Student: What surface does this minibinder cover on its target, a cytochrome P460 family protein from Alphaproteobacteria?

The target sequence is: MFETMKAAYAKSDKGDASGYSNWRQYSTQAYVSDTHGGRYVQNWGNSAAKAYGLYENAGTFPPGAKLGKDSFGVNAKGDVSVGPLFLMEKMQAGFNPDSDDWRYTMVMPNGSVFGTTNGAGSDNVAFCIGCHQSVTPEQDNVMLLPEEYRVK

The starting binder is: NEEDERIIRILRRVIRQARDLIRRLQRELREGTGENADLTEDDMYMLIEIFRSIIRYSQRLIRRLQ

This is the structural model for those sequences.
Amino acid sequence: MFETMKAAYAKSDKGDASGYSNWRQYSTQAYVSDTHGGRYVQNWGNSAAKAYGLYENAGTFPPGAKLGKDSFGVNAKGDVSVGPLFLMEKMQAGFNPDSDDWRYTMVMPNGSVFGTTNGAGSDNVAFCIGCHQSVTPEQDNVMLLPEEYRVK
Amino acid sequence: NEEDERIIRILRRVIRQARDLIRRLQRELREGTGENADLTEDDMYMLIEIFRSIIRYSQRLIRRLQ
Repeated sequence: MFETMKAAYAKSDKGDASGYSNWRQYSTQAYVSDTHGGRYVQNWGNSAAKAYGLYENAGTFPPGAKLGKDSFGVNAKGDVSVGPLFLMEKMQAGFNPDSDDWRYTMVMPNGSVFGTTNGAGSDNVAFCIGCHQSVTPEQDNVMLLPEEYRVK
Repeated sequence: NEEDERIIRILRRVIRQARDLIRRLQRELREGTGENADLTEDDMYMLIEIFRSIIRYSQRLIRRLQ
């Protein structure tokens, strides 16, 4: 599963698409997400995003903080299909006040970038901004994974 | 209250954005051309299901705030 997703995203020219697998994993296992198509997901964060491990106490993330959510589906026969990689990066102040300076990127299983905030395909990922702001405004737009799956 | 009304406006925009993306992907599936020609049909169906889940989630949140 993990190696299959890693191989898929590595087709991308975006360096984080292969590099995220070296980040800290905050999920003890893959789990089903209601907000990402009912697919299994895992949560990752780079060193600058280490406050994610404080969960509800994380506060505001600094520029350079990167969070990743890879995804996959499993059919009734147990076949695995790779889903998108969802990336969030805190940019420098002023990057995009409307997203609280978060840059959202979706990487498809073939390695192509479906969209990135203030970049190519930005309309394709604009919905991420509103959804994250409406659900977790007090946690700097960061959605926390369910408590039962958190690394301690 | 004003905060709930703000959140509802944001969520309605999210729903509109997701619906527009679904319509575009469905058109590209029918015609076999478009901005996402490098994606497989299975990838496009997967994206449609993701956007449908975002719509359902957003609608649920709006109902709670009303």

Tutor: Its two helices and their connecting loop cover a helical stretch of the target around Phe127, a nonpolar patch including Met108 and Phe114, and a loop around Gly37. All structures and binding effects here are computed, not measured, and may be mistaken.

Student: Take the start as our baseline. Would L11A/S53T loosen its grip?

Tutor: No, the predicted grip stays about the same. Binder Ala11 loses leucine's contact with target Ser134, while Thr53 rests against target Gly37 without serine's hydrogen bond. Neither lost interaction seems essential.

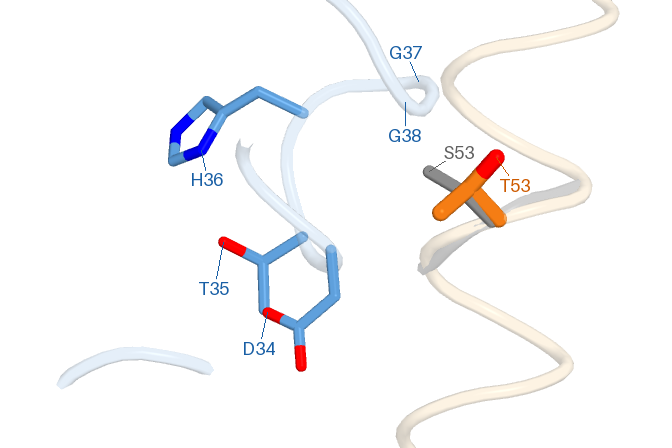
S53T beside target Gly37, with the old side chain gray, the new one orange and target residues blue. Throughout, dashed lines are the polar contacts of just the one model drawn; the description keeps to bonds found in a majority of the models.

Student: If D38K/S53G were the only difference, would binding remain the same?

Tutor: Yes, roughly, in the model. Binder Lys38 loses the hydrogen bond to target Ser112 but keeps a backbone bond to Asn110, which needs no particular side chain. Binder Gly53 only grazes the target.

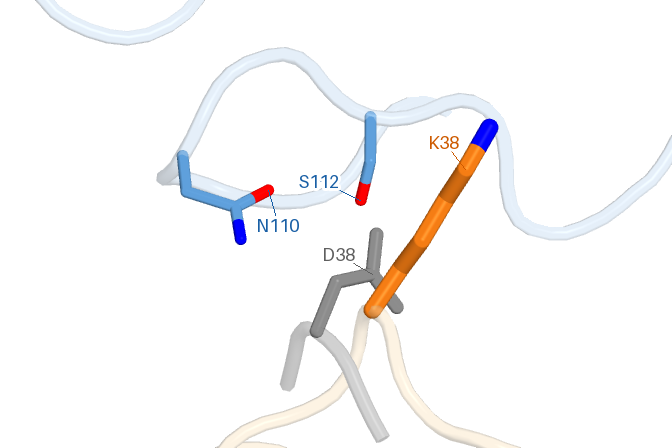
D38K near target Asn110 and Ser112.

Student: Does R24A/Y57W strengthen binding?

Tutor: No, predicted binding is similar. Binder Ala24 gives up arginine's hydrogen bond to target Asn124, and tryptophan covers target Thr35, Cys131 and Val135 much as tyrosine's ring does.

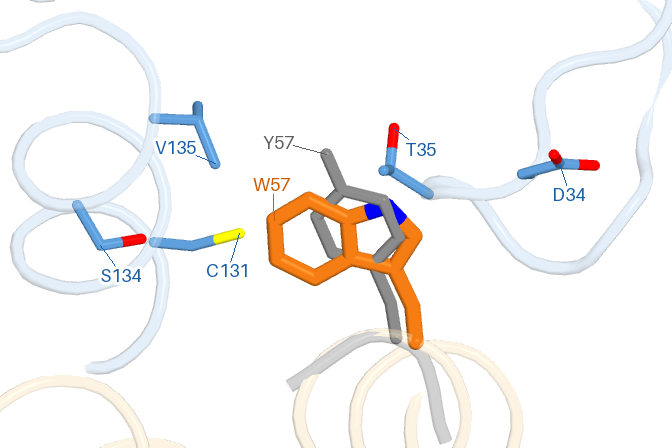
Y57W beside target Thr35, Cys131 and Val135.

Student: Would an E35H/D38Y variant lose grip?

Tutor: No, its computed grip hardly moves. Binder Tyr38 lies against target Ser112 and Phe114, perhaps offsetting its lost hydrogen bond, while binder His35 makes no lasting contact.

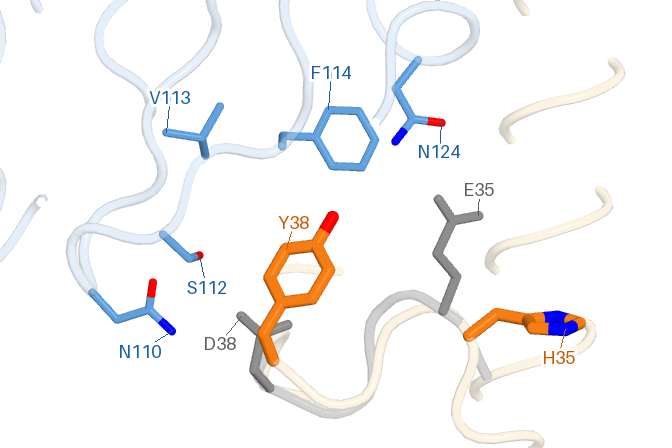
E35H/D38Y with target Asn110, Ser112, Phe114 and Asn124.

Student: With just Q17M/D38H, would binding hold steady?

Tutor: Yes, it is expected to. Methionine takes over glutamine's contacts with target Ala126 and Phe127, and histidine preserves the hydrogen bonds to target Asn110 and Ser112.

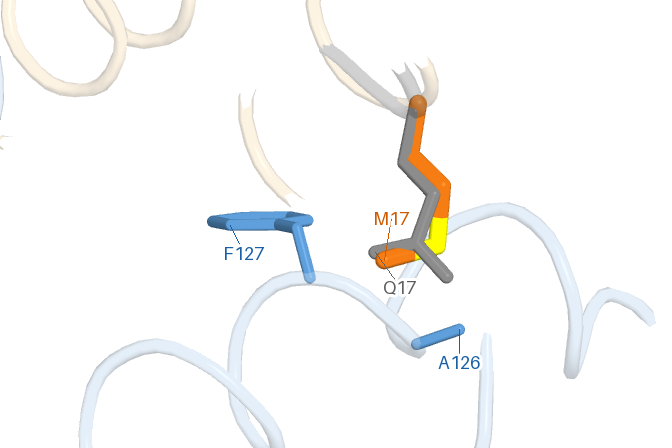
Q17M beside target Ala126 and Phe127.

Student: Does L21F/Y57F make binding stronger?

Tutor: No, predicted binding weakens, so the baseline stays. Binder Phe21 trades target Phe127 for Asp123, and binder Gln17 also loses Phe127. Binder Phe57 keeps tyrosine's contacts, so the bulkier residue at 21 may be disturbing the fit.

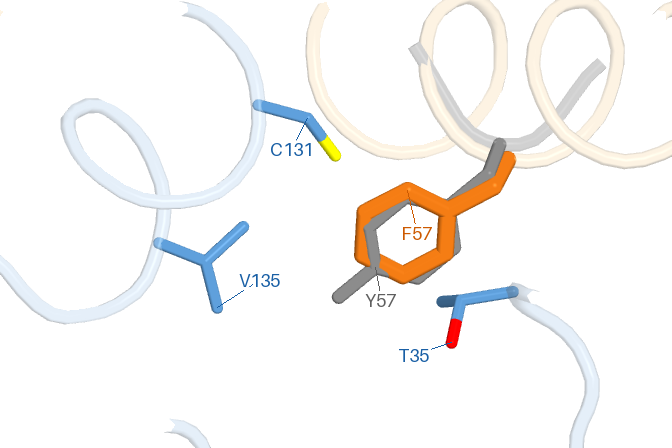
Y57F among target Thr35, Cys131 and Val135.

Student: Would R27E/L61V cost any grip?

Tutor: No, the modelled grip is much the same. Binder position 27 has no stable contact with either charge, and shortening Leu61 removes only a glancing touch on target Val135.

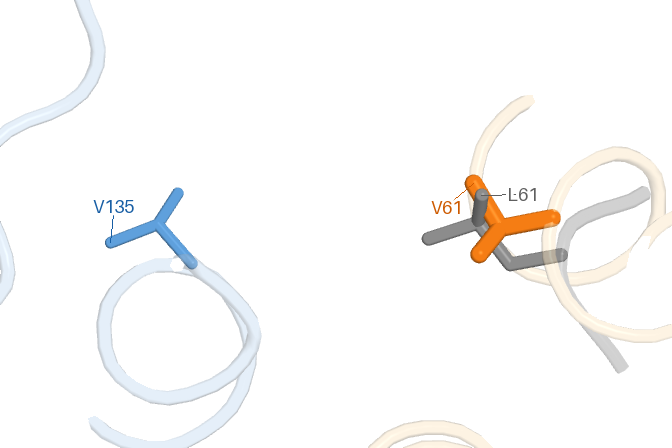
L61V near target Val135.

Student: Would binding be unchanged with I50T/Y57M?

Tutor: No, it is predicted to decrease. Binder Thr50 gains a hydrogen bond to target Arg39 but loses isoleucine's packing against Gly37 and Pro84. Binder Met57 misses target Cys131. Reduced nonpolar contact at either position could be responsible.

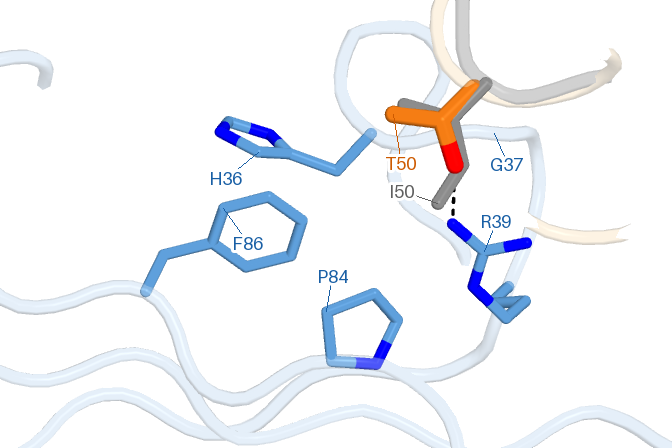
I50T with target His36, Gly37, Arg39 and Pro84.

Student: Does D38T/Y57F improve binding?

Tutor: No, computed binding stays level, and the start remains our baseline. Binder Thr38 keeps the backbone bond to target Asn110, and Phe57 packs like tyrosine. Tolerance of Y57F here points toward L21F as the earlier problem.

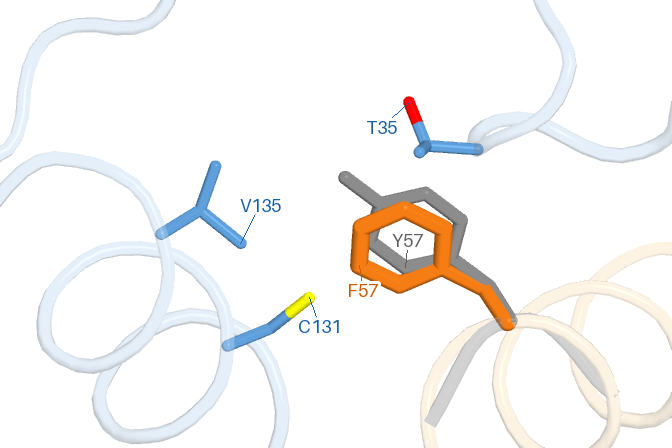
Y57F next to target Thr35, Cys131 and Val135.

Student: If S53H/L61R were made, would it lose grip?

Tutor: No, its predicted grip tightens, making it the new baseline. Binder His53 exchanges serine's hydrogen bond for broader contact along target Asp34, Gly37 and Gly38. Binder Arg61, long and polar, hydrogen-bonds to both the backbone and side chain of target Ser134, whereas leucine only brushes Val135. Either change could contribute.

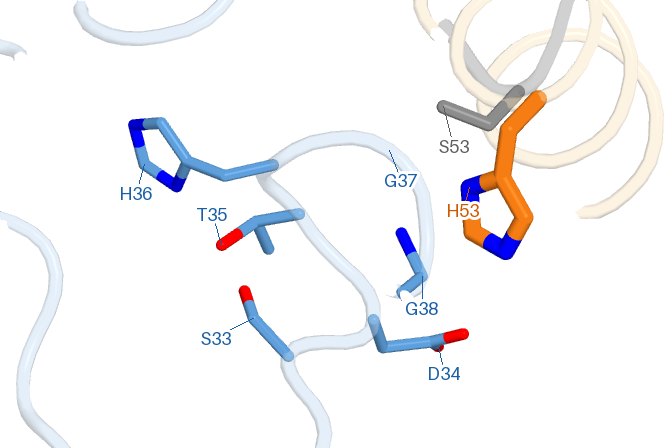
S53H along target Asp34, Gly37 and Gly38.

Student: If I50M/R61V were the only difference from that baseline, would binding remain the same?

Tutor: No, modelled binding falls. Binder Val61 cannot make arginine's bonds to target Ser134, and binder Met50 shifts from target Arg39 and Pro84 toward Phe86 and Met106. Both plausibly hurt, and neither is kept.

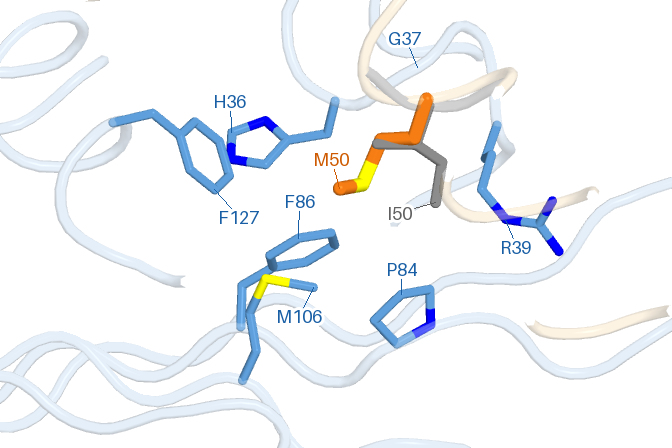
I50M among target Arg39, Pro84, Phe86 and Met106.

Student: Does D38S/F51L strengthen binding?

Tutor: No, the prediction is about the same. Binder Ser38 retains the backbone bond. Binder Leu51 keeps target Phe127 but loses Phe114, which binder Leu21 now touches, possibly compensating.

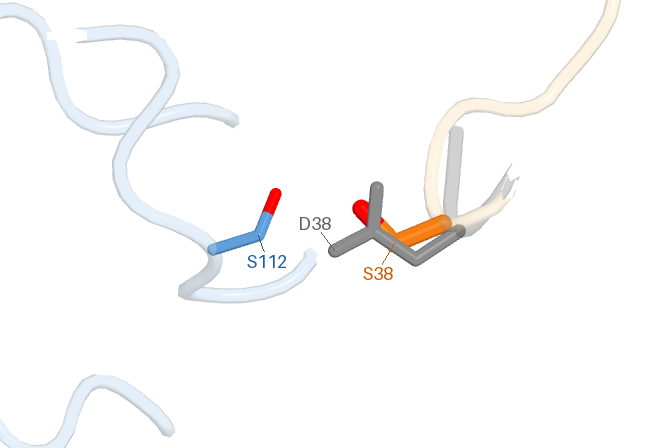
D38S beside target Ser112.

Student: Would Q17E/Q26E loosen the grip?

Tutor: No, the expected grip is similar. Binder Glu17 keeps glutamine's packing and adds a hydrogen bond to the backbone of target Phe127, without evident benefit. Binder position 26 stays off the interface.

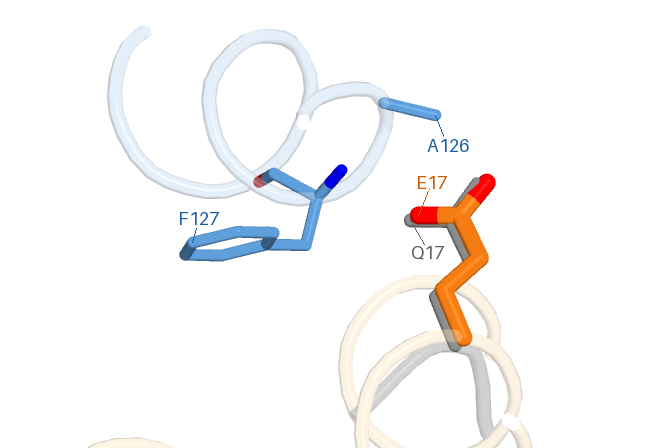
Q17E with target Ala126 and Phe127.

Student: Would N36F/Y57R leave binding as it is?

Tutor: No, predicted binding increases, and this becomes the baseline. Binder Phe36 settles against target Phe114, which asparagine scarcely reaches. Binder Arg57 loses tyrosine's contact with target Thr35 but forms a salt bridge with Asp34. Ring packing and charge pairing are both plausible causes that this round cannot separate.

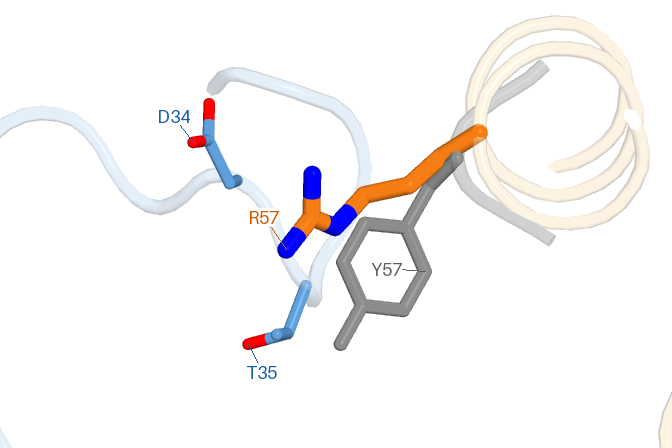
Y57R beside target Asp34 and Thr35.

Student: Does F36Y/H53N strengthen binding from there?

Tutor: No, computed binding is comparable, so the baseline stands. Binder Tyr36 stays on target Phe114 and gains a hydrogen bond to Asn124, while binder Arg24 loses its own. Of histidine's target contacts, asparagine keeps only Gly37.

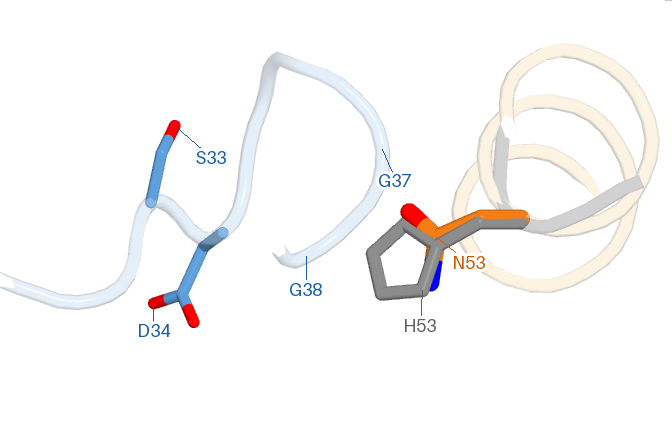
H53N near target Asp34, Gly37 and Gly38.

Student: Would an I7W/D38E variant lose grip?

Tutor: Yes, its predicted grip loosens, so it is set aside. Binder Glu38 keeps aspartate's contacts. Binder Trp7 presses on target Gln133 and Ser134, where isoleucine hardly reaches, and binder Arg61 loses its bond to that serine's backbone. The large ring may be crowding the arginine.

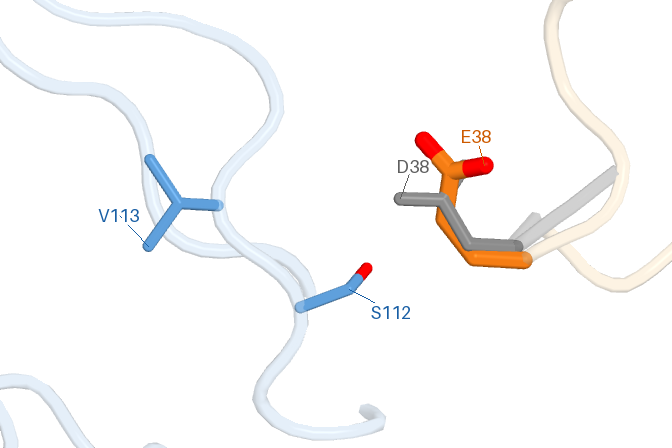
D38E near target Ser112 and Val113.

Student: With A18L/D43M as the only difference, would binding stay the same?

Tutor: No, it is predicted to increase, and both changes are kept. Binder Leu18 reaches target Phe127, which alanine does not. Binder Met43 keeps target Met108 and Pro109, adds Asn110, and removes a charge from a largely nonpolar patch. Better hydrophobic packing may explain the gain, although binder Arg57 loses its salt bridge.

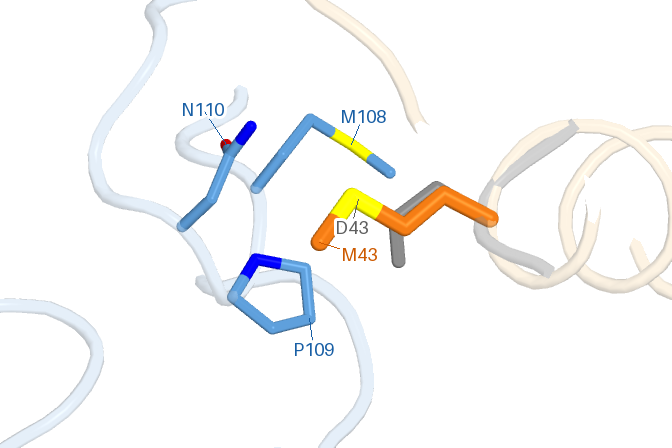
D43M against target Met108, Pro109 and Asn110.

Student: Which design comes out best overall?

Tutor: The one carrying A18L/N36F/D43M/S53H/Y57R/L61R. It is predicted to bind far better than the start, with a confidently modelled interface.

Its sequence is: NEEDERIIRILRRVIRQLRDLIRRLQRELREGTGEFADLTEDMMYMLIEIFRHIIRRSQRRIRRLQ

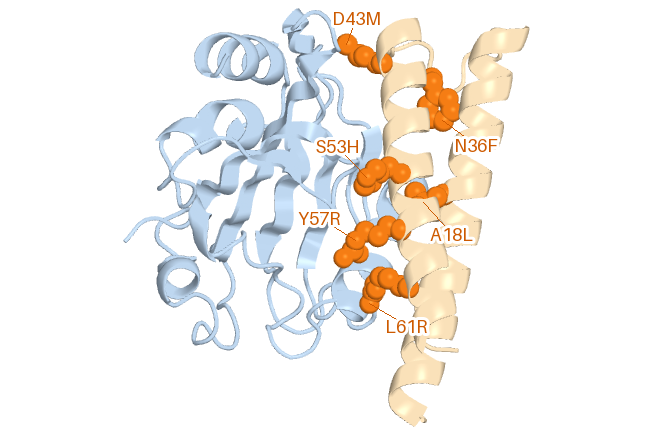
The final complex, with the target pale blue, the binder pale orange and side chains that differ from the start as orange spheres.

Student: So what does this target want from a binder?

Tutor: The predictions favor a nonpolar center. Binder Leu18, Leu21, Phe36 and Phe51 cover the target's Phe114 and Phe127. Binder Leu39, Met43 and Leu47 surround target Met108, and binder Met46 and Ile50 lie against target Pro84.

At the edges, they favor polar side chains with reach: binder Arg61 bonding to target Ser134, and binder Arg57 beside target Asp34, finally through a hydrogen bond to its backbone. Binder His53 lines that same loop, though position 53 accepts smaller residues. Binder position 38, which bonds through its backbone, is also permissive.

The predictions argue against bulky rings at binder positions 7 and 21, threonine or methionine at 50, and shortening Arg61 to valine. Since the changes come in pairs, each of these individual preferences remains an inference.